Shaping a nanobody interface against a DsbA family oxidoreductase

The target is a DsbA family oxidoreductase from Pseudomonadota. The site is a stretch of beta strand, with a loop and a helix end on one side and a largely nonpolar helix face on the other.

Target sequence: MAVRLKIDFVSDVSCPWCVIGLRNLEAALDAIGDEIDATVRFNPFELNPDMPVEGVDRAEYFASKYRMPAEEAKARSDEIKARAEGTGFAMNAGPGFRVYNTFDAHRLLEWAVDEGRQRPLKHALFQAYFTDCRNIGDHETLADIAASVGLDRAKAMEVLTSGSYAGHVRAEQRHNRDRGIQSVPTIIINDIYVINGGQPAPTFEKALRHIAGEMSKPVSPLSAVPA

Starting nanobody: QVQLQESGGGTVQPGGSLKLSCSAAPESFSSFASVGWFRQAPGQEREFVAGIYWSDGSTYYADSVKGRFTISRDNAMNAVYLQMNSVKAEDTAVYYCAASRLRFVPGLGVENGYWGQGTQVTVSS

This is the structural model for those sequences.
Amino acid sequence: MAVRLKIDFVSDVSCPWCVIGLRNLEAALDAIGDEIDATVRFNPFELNPDMPVEGVDRAEYFASKYRMPAEEAKARSDEIKARAEGTGFAMNAGPGFRVYNTFDAHRLLEWAVDEGRQRPLKHALFQAYFTDCRNIGDHETLADIAASVGLDRAKAMEVLTSGSYAGHVRAEQRHNRDRGIQSVPTIIINDIYVINGGQPAPTFEKALRHIAGEMSKPVSPLSAVPA
Amino acid sequence: QVQLQESGGGTVQPGGSLKLSCSAAPESFSSFASVGWFRQAPGQEREFVAGIYWSDGSTYYADSVKGRFTISRDNAMNAVYLQMNSVKAEDTAVYYCAASRLRFVPGLGVENGYWGQGTQVTVSS
């Protein structure tokens, strides 16, 4: 009998470490196979909630937000690119790459839960932003991305133009903030355990097997808590 | 909003003992799921030492300290302790108390927690 794990992956679409973390988590789940019956849900997190609609040039963003010298910013970007390529994900950002507002992308991801397509949409958003360098703040672009994973384009546009799911996104971000989540990627398992989402696949595998072992005991750790 | 404060650091000879304390205010440790000790030696990454799950009191340890260090708690005093016995030169580090509203996975760091300022432990030979 497979142990069930509910995995909440707290992430932002503009977060490059979230790409790496997701691919490593998926590799760990594949390696574990049928021993664990895992569900993965993506929880919103906005690295830049005040990002203007037109976005900001990435070089300007790093300079102003992190006060990072250009040499250091390039070295970090090169390292992240190499790690992502090691998972099979191409990051093609170059001069002129922009950071965009991600709130509407998160609203679309919330709608995709109801449609049973959230995980394919998450991957498509990462591809669109980091590989194809598309504007993930643009409604027409977002609707095209949704269509590419089998979602109804007209319904996607309706979500985007109507303000639907805005309350859901804000409530989930508040909930995770109240649980102490301050950075991404972060993985929460069965609403009990927390893991830094930037782990290598073998580390995720070990952590998931440990948690599954704890959940298989006759009395769960939470059931043993005195009232 | 919560402040963690470590105390009890100092210099100790190899083979000796030292007891560290951590207090929390204004919140009680009972509002957290995990409390633990981490350490960082110069030029090294911060590493897990010992932890306790507040709800059931179960404890867990890094292999490097198992059998030598004991984590314990006092609900009435709102405190967590690290008893360090049979200390070695490699135990020299700044020791940090950390707390989280979710459970740590044994052996993994926690970036999404509350941290104290640290207390120095020096094992002099």
């Amino acid at each position: 009998m497979a142990v069930r794990l509910k995995i909440d992956f707290v992430s932002d679409v503009s977060c490059p470490w979230c790409v790496i973390g997701l691919r490593n988590l998926e590799a760990a789940l594949d390696a574990i196979g049928d021993e664990i019956d895992a569900t993965v849900r993506f929880n919103p997190f906005e690295l830049n909630p005040d990002m203007p609609v037109e976005g900001v040039d990435r070089a300007e963003y790093f300079a102003s937000k992190y006060r990072m010298p250009a040499e250091e910013a390039k070295a970090r970007s090169d390292e992240i690119k190499a790690r992502a390529e090691g998972t099979g994900f191409a990051m093609n950002a170059g001069p002129g790459f922009r950071v965009y507002n991600t709130f509407d992308a998160h609203r679309l991801l919330e709608w995709a839960v109801d449609e049973g397509r959230q995980r394919p949409l998450k991957h498509a958003l990462f591809q669109a932003y980091f590989t194809d360098c598309r504007n993930i703040g643009d409604h027409e672009t977002l609707a095209d991305i949704a269509a590419s994973v089998g979602l109804d384009r007209a319904k996607a546009m309706e979500v985007l133009t109507s303000g639907s799911y805005a309350g859901h996104v804000r409530a989930e971000q508040r909930h995770n903030r109240d649980r102490g989540i301050q950075s991404v990627p972060t993985i929460i398992i069965n609403d009990i355990y927390v893991i830094n989402g930037g782990q290598p696949a073998p580390t995720f595998e070990k952590a998931l097997r440990h948690i599954a072992g704890e959940m298989s005991k006759p009395v769960s750790p939470l059931s043993a808590v005195p009232a | 909003q919560v402040q963690l404060q470590e105390s009890g650091g100092g210099t100790v000879q190899p083979g000796g003992s030292l007891k560290l304390s951590c207090s929390a205010a204004p919140e009680s440790f009972s509002s957290f799921a995990s409390v633990g000790w981490f350490r960082q030696a110069p030029g090294q990454e911060r590493e897990f030492v010992a932890g306790i799950y507040w709800s059931d009191g179960s404890t867990y340890y890094a292999d490097s300290v198992k059998g030598r260090f004991t984590i314990s708690r006092d609900n009435a005093m709102n405190a967590v302790y690290l008893q360090m016995n049979s200390v070695k030169a490699e135990d020299t580090a700044v020791y940090y108390c950390a707390a989280s509203r979710l459970r740590f996975v044994p052996g993994l760091g926690v970036e999404n927690g509350y941290w104290g300022q640290g207390t120095q432990v020096t094992v002099s030979s």

All structures and binding outcomes here are computed, not measured. Numbering runs sequentially along each chain and follows no antibody scheme.

The starting binder relies on CDR3. Its Arg103 pairs backbone to backbone with target Ile192 and Val194, while its Leu102 and Val105 rest on hydrophobic patches. Each variant is built on the best design so far, the incumbent, and compared with it.

With Val110 to Pro and Asn112 to Asp, the binder is predicted to outperform the starting design. Pro110 only grazes target Asn196. Asp112 keeps the hydrogen bonds to target Gln182 and Ser183 but gives up the one to Thr186, and binder Tyr60 gains a bond to target Glu214. A carboxylate plausibly suits the loop's backbone amides, and proline may stiffen CDR3, but the credit cannot be divided. Both changes carry forward.

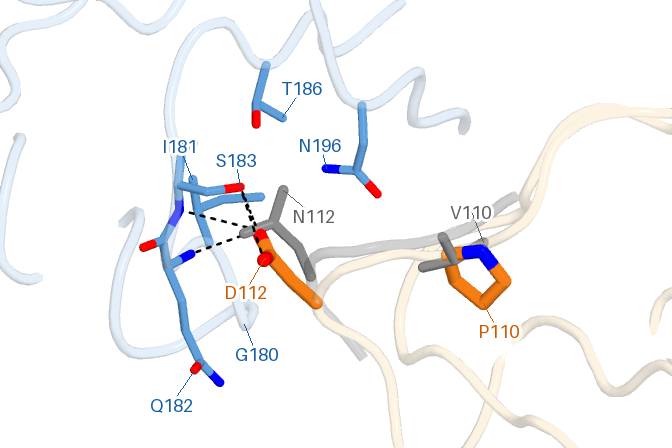
Asn112 to Asp and Val110 to Pro near target Gln182, Ser183 and Asn196, with old side chains gray, new ones orange and target residues blue. Only one of the repeated predictions is pictured each time, with dashes for its possible hydrogen bonds; the text counts only contacts that most of the models share.

Changing Asp56 to Asn in CDR2 has little or no expected effect on affinity. The aspartate has no stable contact, and the asparagine merely brushes target Glu214 and Ser220. Glu214 picks up contact with binder Tyr53 while losing its bond to Tyr60, perhaps an even trade. Asp56 stays.

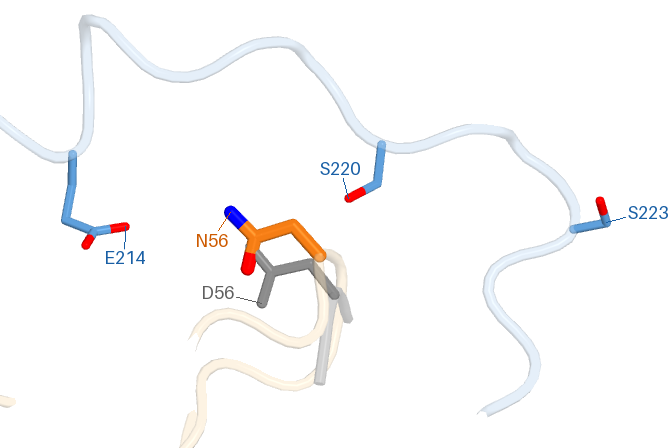
Asp56 to Asn, with target Glu214, Ser220 and Ser223.

Modelling Leu102 to Ile together with Arg103 to Lys places the variant far below the incumbent. Leu102 normally nestles against target Ile188, Ile192 and Val194, and Arg103 lies along target Tyr193 and hydrogen-bonds to it. The variant has no reliable placement, so we cannot tell which of these conservative-looking changes does the harm.

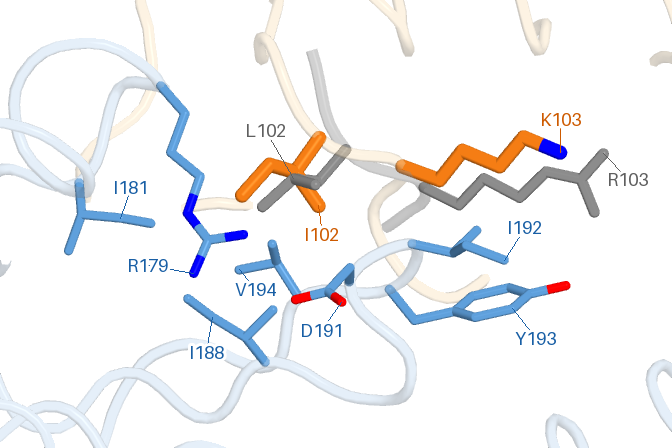
Leu102 to Ile and Arg103 to Lys, with target Ile188, Ile192, Tyr193 and Val194.

Given Val105 to Leu and Asp112 back to Asn, the variant is expected to fall short of the incumbent. Leu105 still meets target Ala207 and Ile211 but swaps Ile195 for Tyr193, and neighbouring binder Pro106 leaves target His210. Asn112 bonds to target Ser183 and Asn196 but no longer to the loop backbone. Either disturbance could be responsible.

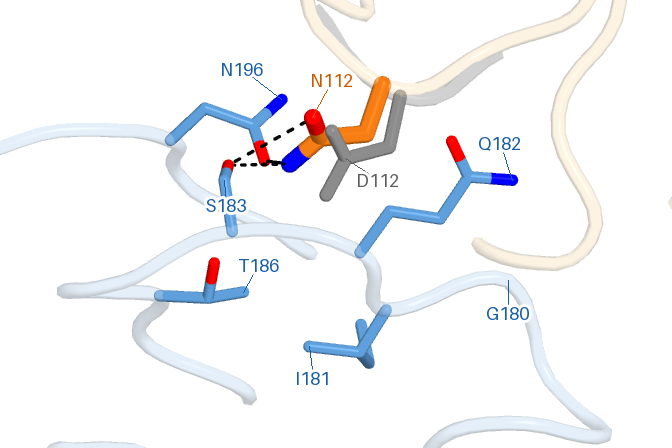
Asp112 to Asn, with target Gln182, Ser183 and Asn196.

Should Tyr53 to Arg be adopted, the target is predicted to be held far more weakly. This CDR2 tyrosine leans on target Tyr193, and with arginine no convincing complex emerges. My inference is that a flexible, charged chain cannot replace the ring contact.

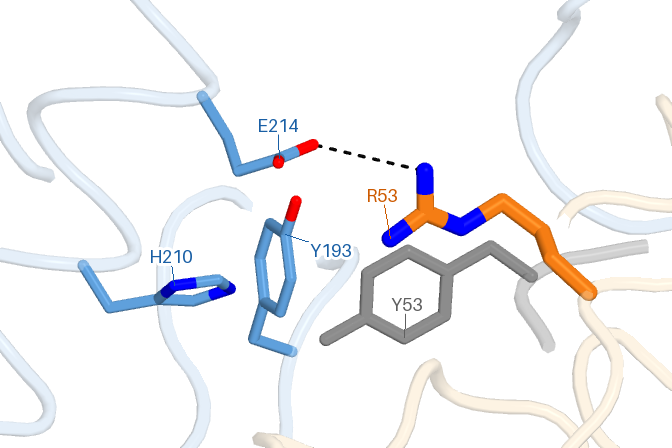
Tyr53 to Arg, with target Tyr193, His210 and Glu214.

With Tyr60 to Arg, the modelled binder underperforms the incumbent. Tyr60 sits against target His210 and hydrogen-bonds to Glu214. Arginine makes a salt bridge to Glu214, but loses His210 and brings its charge close to target Lys217, costs that seem to outweigh the bridge.

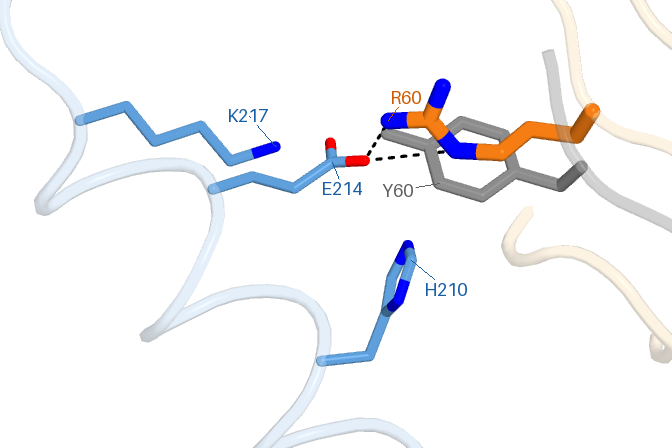
Tyr60 to Arg, with target His210, Glu214 and Lys217.

For Tyr60 to Asp plus Leu102 to Gln, the predicted effect on affinity is severely detrimental. There is no trustworthy pose to inspect. Chemically, aspartate would face the like charge of target Glu214, and glutamine would put a polar amide in a hydrophobic patch, so either could be at fault.

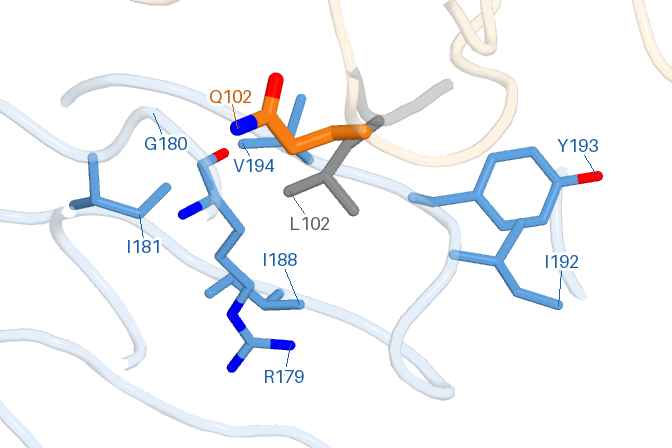
Leu102 to Gln, overlaid on the earlier design's pose, with target Ile188, Ile192 and Val194.

The calculation for Gly109 to Phe places it above the incumbent. Both residues only skim target Asn196, so direct contacts do not explain the gain. Binder Val105 now reaches target His210, which may reflect a subtle shift in CDR3. Phe109 is kept.

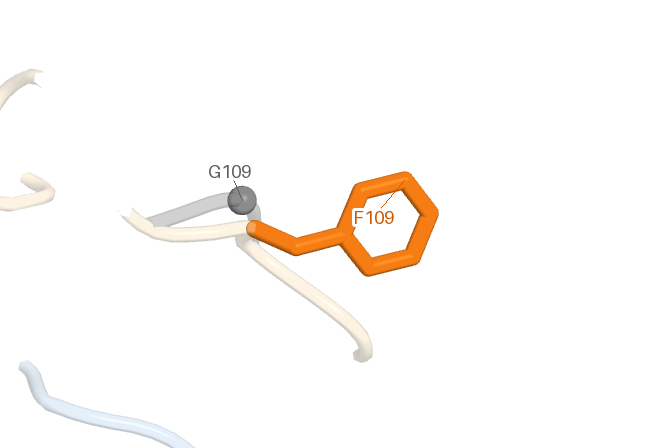
Gly109 to Phe, with no target residue near enough to draw.

Given Arg103 to Tyr and Glu111 to Pro, expect weaker binding than the incumbent's. Tyr103 preserves the strand pairing and adds contacts with target Leu222, Ala224 and Val225. However, Pro111, which has no amide hydrogen, loses the backbone bond to target Asn196. Binder Asp112 also loses the bonds it now makes to Asn196, and Leu102 leaves target Ile188. Peripheral gains apparently do not repay central losses.

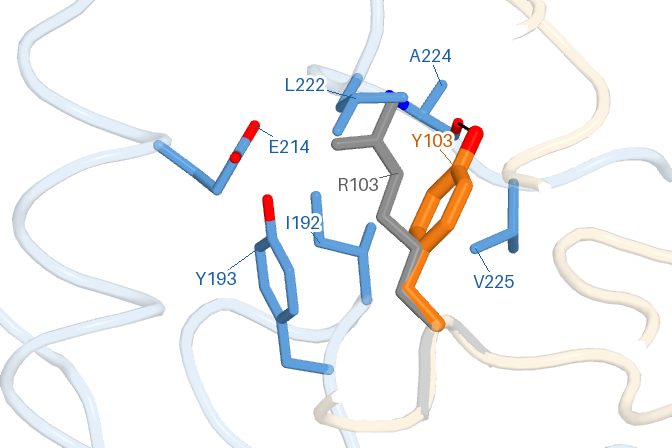
Arg103 to Tyr, with target Ile192, Tyr193, Leu222 and Val225.

If Leu102 to Gly and Pro110 to Val are adopted, the predicted hold is much weaker. The binder finds no dependable position. Val110 is compatible with docking in the starting design, so I suspect the emptied hydrophobic patch at 102, although this pair does not isolate it.

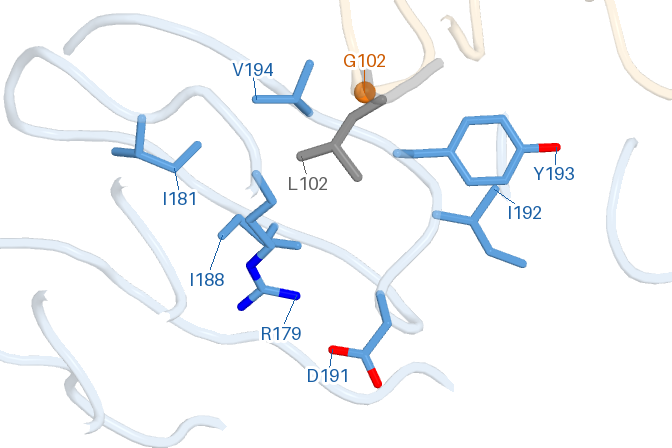
Leu102 to Gly, overlaid on the earlier design's pose, with target Ile188, Ile192 and Val194.

With Arg103 to Ser and Asp112 to Gly, the binder is predicted to underperform the incumbent by a wide margin. Ser103 keeps the backbone pairing but not the hydrogen bond to target Tyr193, and Gly112 makes no lasting contact. The pose shifts, with binder Leu102 losing target Ile188 and Ile192, and binder Tyr60 its bond to Glu214. Strand pairing alone seems insufficient.

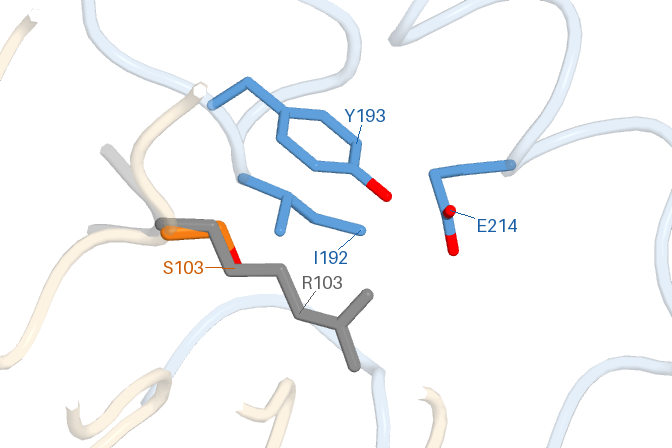
Arg103 to Ser, with target Ile192, Tyr193 and Glu214.

For Ser100 to Thr with Glu111 to Arg, the computed effect on affinity is beneficial. Thr100 drops a faint contact with target Val194, and Arg111 engages Asn196 just as glutamate does, through its backbone and by packing. The benefit may be indirect, since binder Val105 gains packing against target Ile195, and Asp112 against Asn196. Both changes join the incumbent.

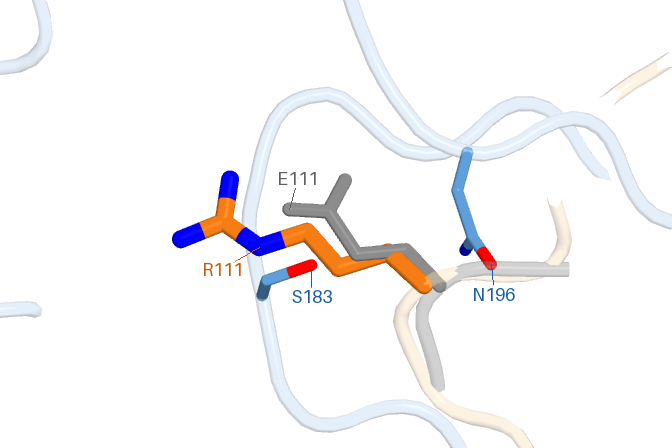
Glu111 to Arg, with target Ser183 and Asn196.

Modelling Leu108 to Ile puts it about level with the incumbent. Either side chain covers target Ile195 and Thr203, suggesting some freedom of shape here. A new salt bridge from binder Arg103 to target Glu214 brings no clear advantage, and Leu108 stays.

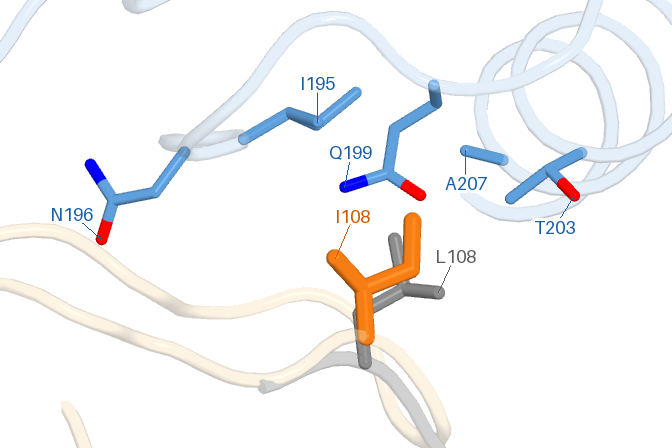
Leu108 to Ile, with target Ile195 and Thr203.

Given Asp112 to Gln, the variant is expected to trail the incumbent. Aspartate links the target's Gln182 and Ser183 backbone, the Ser183 side chain and Asn196. The longer, neutral glutamine bonds to Ser183 and Thr186 but abandons the loop backbone and Asn196. Binder Leu108 also slips off target Ile195.

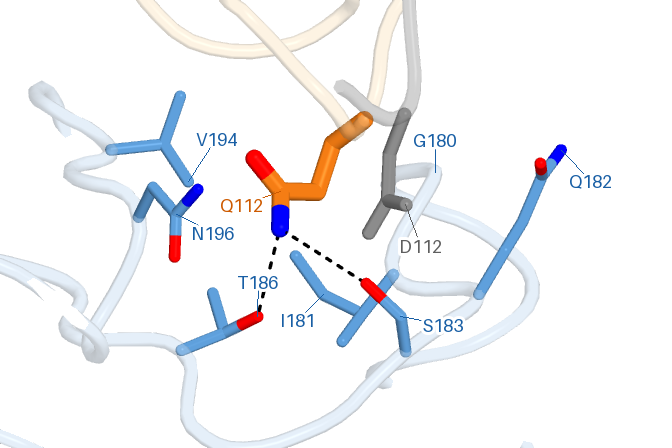
Asp112 to Gln, with target Gln182, Ser183, Thr186 and Asn196.

Should Asp112 to Tyr be adopted, the modelled grip is far weaker. The ring lies against target Gly180, Ile181, Val194 and Asn196 but makes none of aspartate's hydrogen bonds. Binder Val105 and Leu108 both lose target Ile195, so its bulk may also unsettle CDR3.

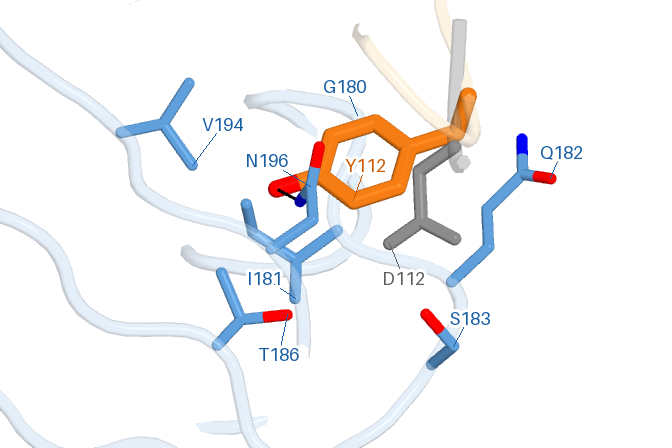
Asp112 to Tyr, with target Gly180, Ile181, Val194 and Asn196.

With Tyr60 to Lys and Asp112 to Glu, predicted binding falls far behind the incumbent's. Lys60 repeats arginine's trade, bridging to target Glu214 while losing His210 and approaching Lys217. Glu112 keeps the loop bonds but misses target Asn196, and binder Val105 leaves Ile195. Length may matter at 112 as well as charge, but the change at 60 confounds that reading.

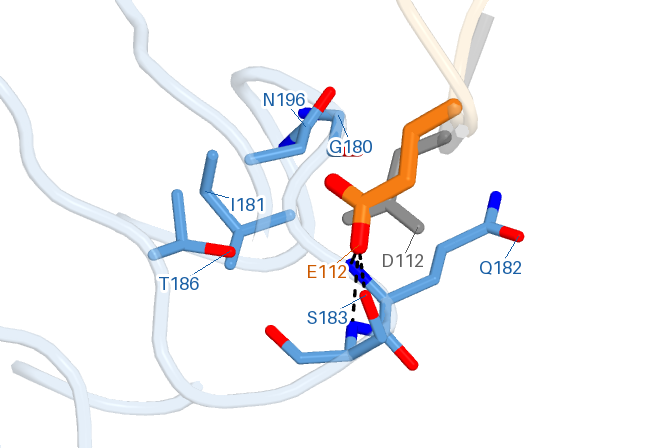
Asp112 to Glu, with target Gln182, Ser183 and Asn196.

The best design overall carries Ser100 to Thr, Gly109 to Phe, Val110 to Pro, Glu111 to Arg and Asn112 to Asp, and is predicted to bind far better than the start.

Final nanobody: QVQLQESGGGTVQPGGSLKLSCSAAPESFSSFASVGWFRQAPGQEREFVAGIYWSDGSTYYADSVKGRFTISRDNAMNAVYLQMNSVKAEDTAVYYCAATRLRFVPGLFPRDGYWGQGTQVTVSS

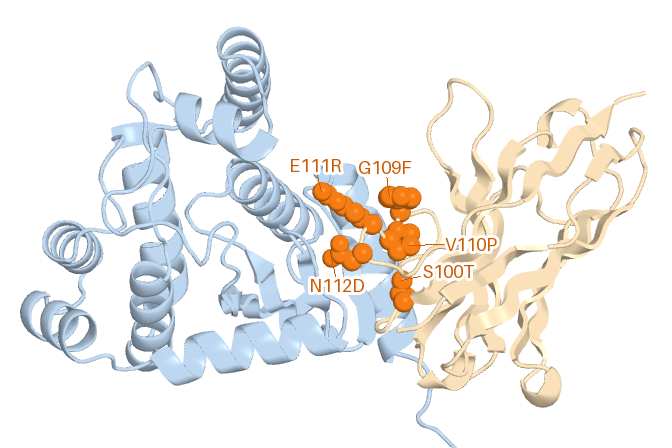
The final complex, with the target pale blue, the binder pale orange and side chains that differ from the start as orange spheres.

The predictions favor a CDR3 whose backbone bonds to target Ile192 and Val194 from position 103, and to Asn196 from position 111. Around that, they favor leucine at 102 in the hydrophobic patch, arginine at 103 along target Tyr193, valine at 105 against the helix, and leucine or isoleucine at 108. Position 112 does best as a short, charged aspartate spanning the target's Ser183 loop and Asn196. Phe109 and Pro110 hardly touch the target and may serve loop shape, while the CDR2 tyrosines at 53 and 60 supply ring contacts. They disfavor positive charges in place of those tyrosines, and longer or neutral residues at 112. Every variant replacing Leu102 or Arg103 also fares worse in prediction, though always alongside another change, so both are best left alone.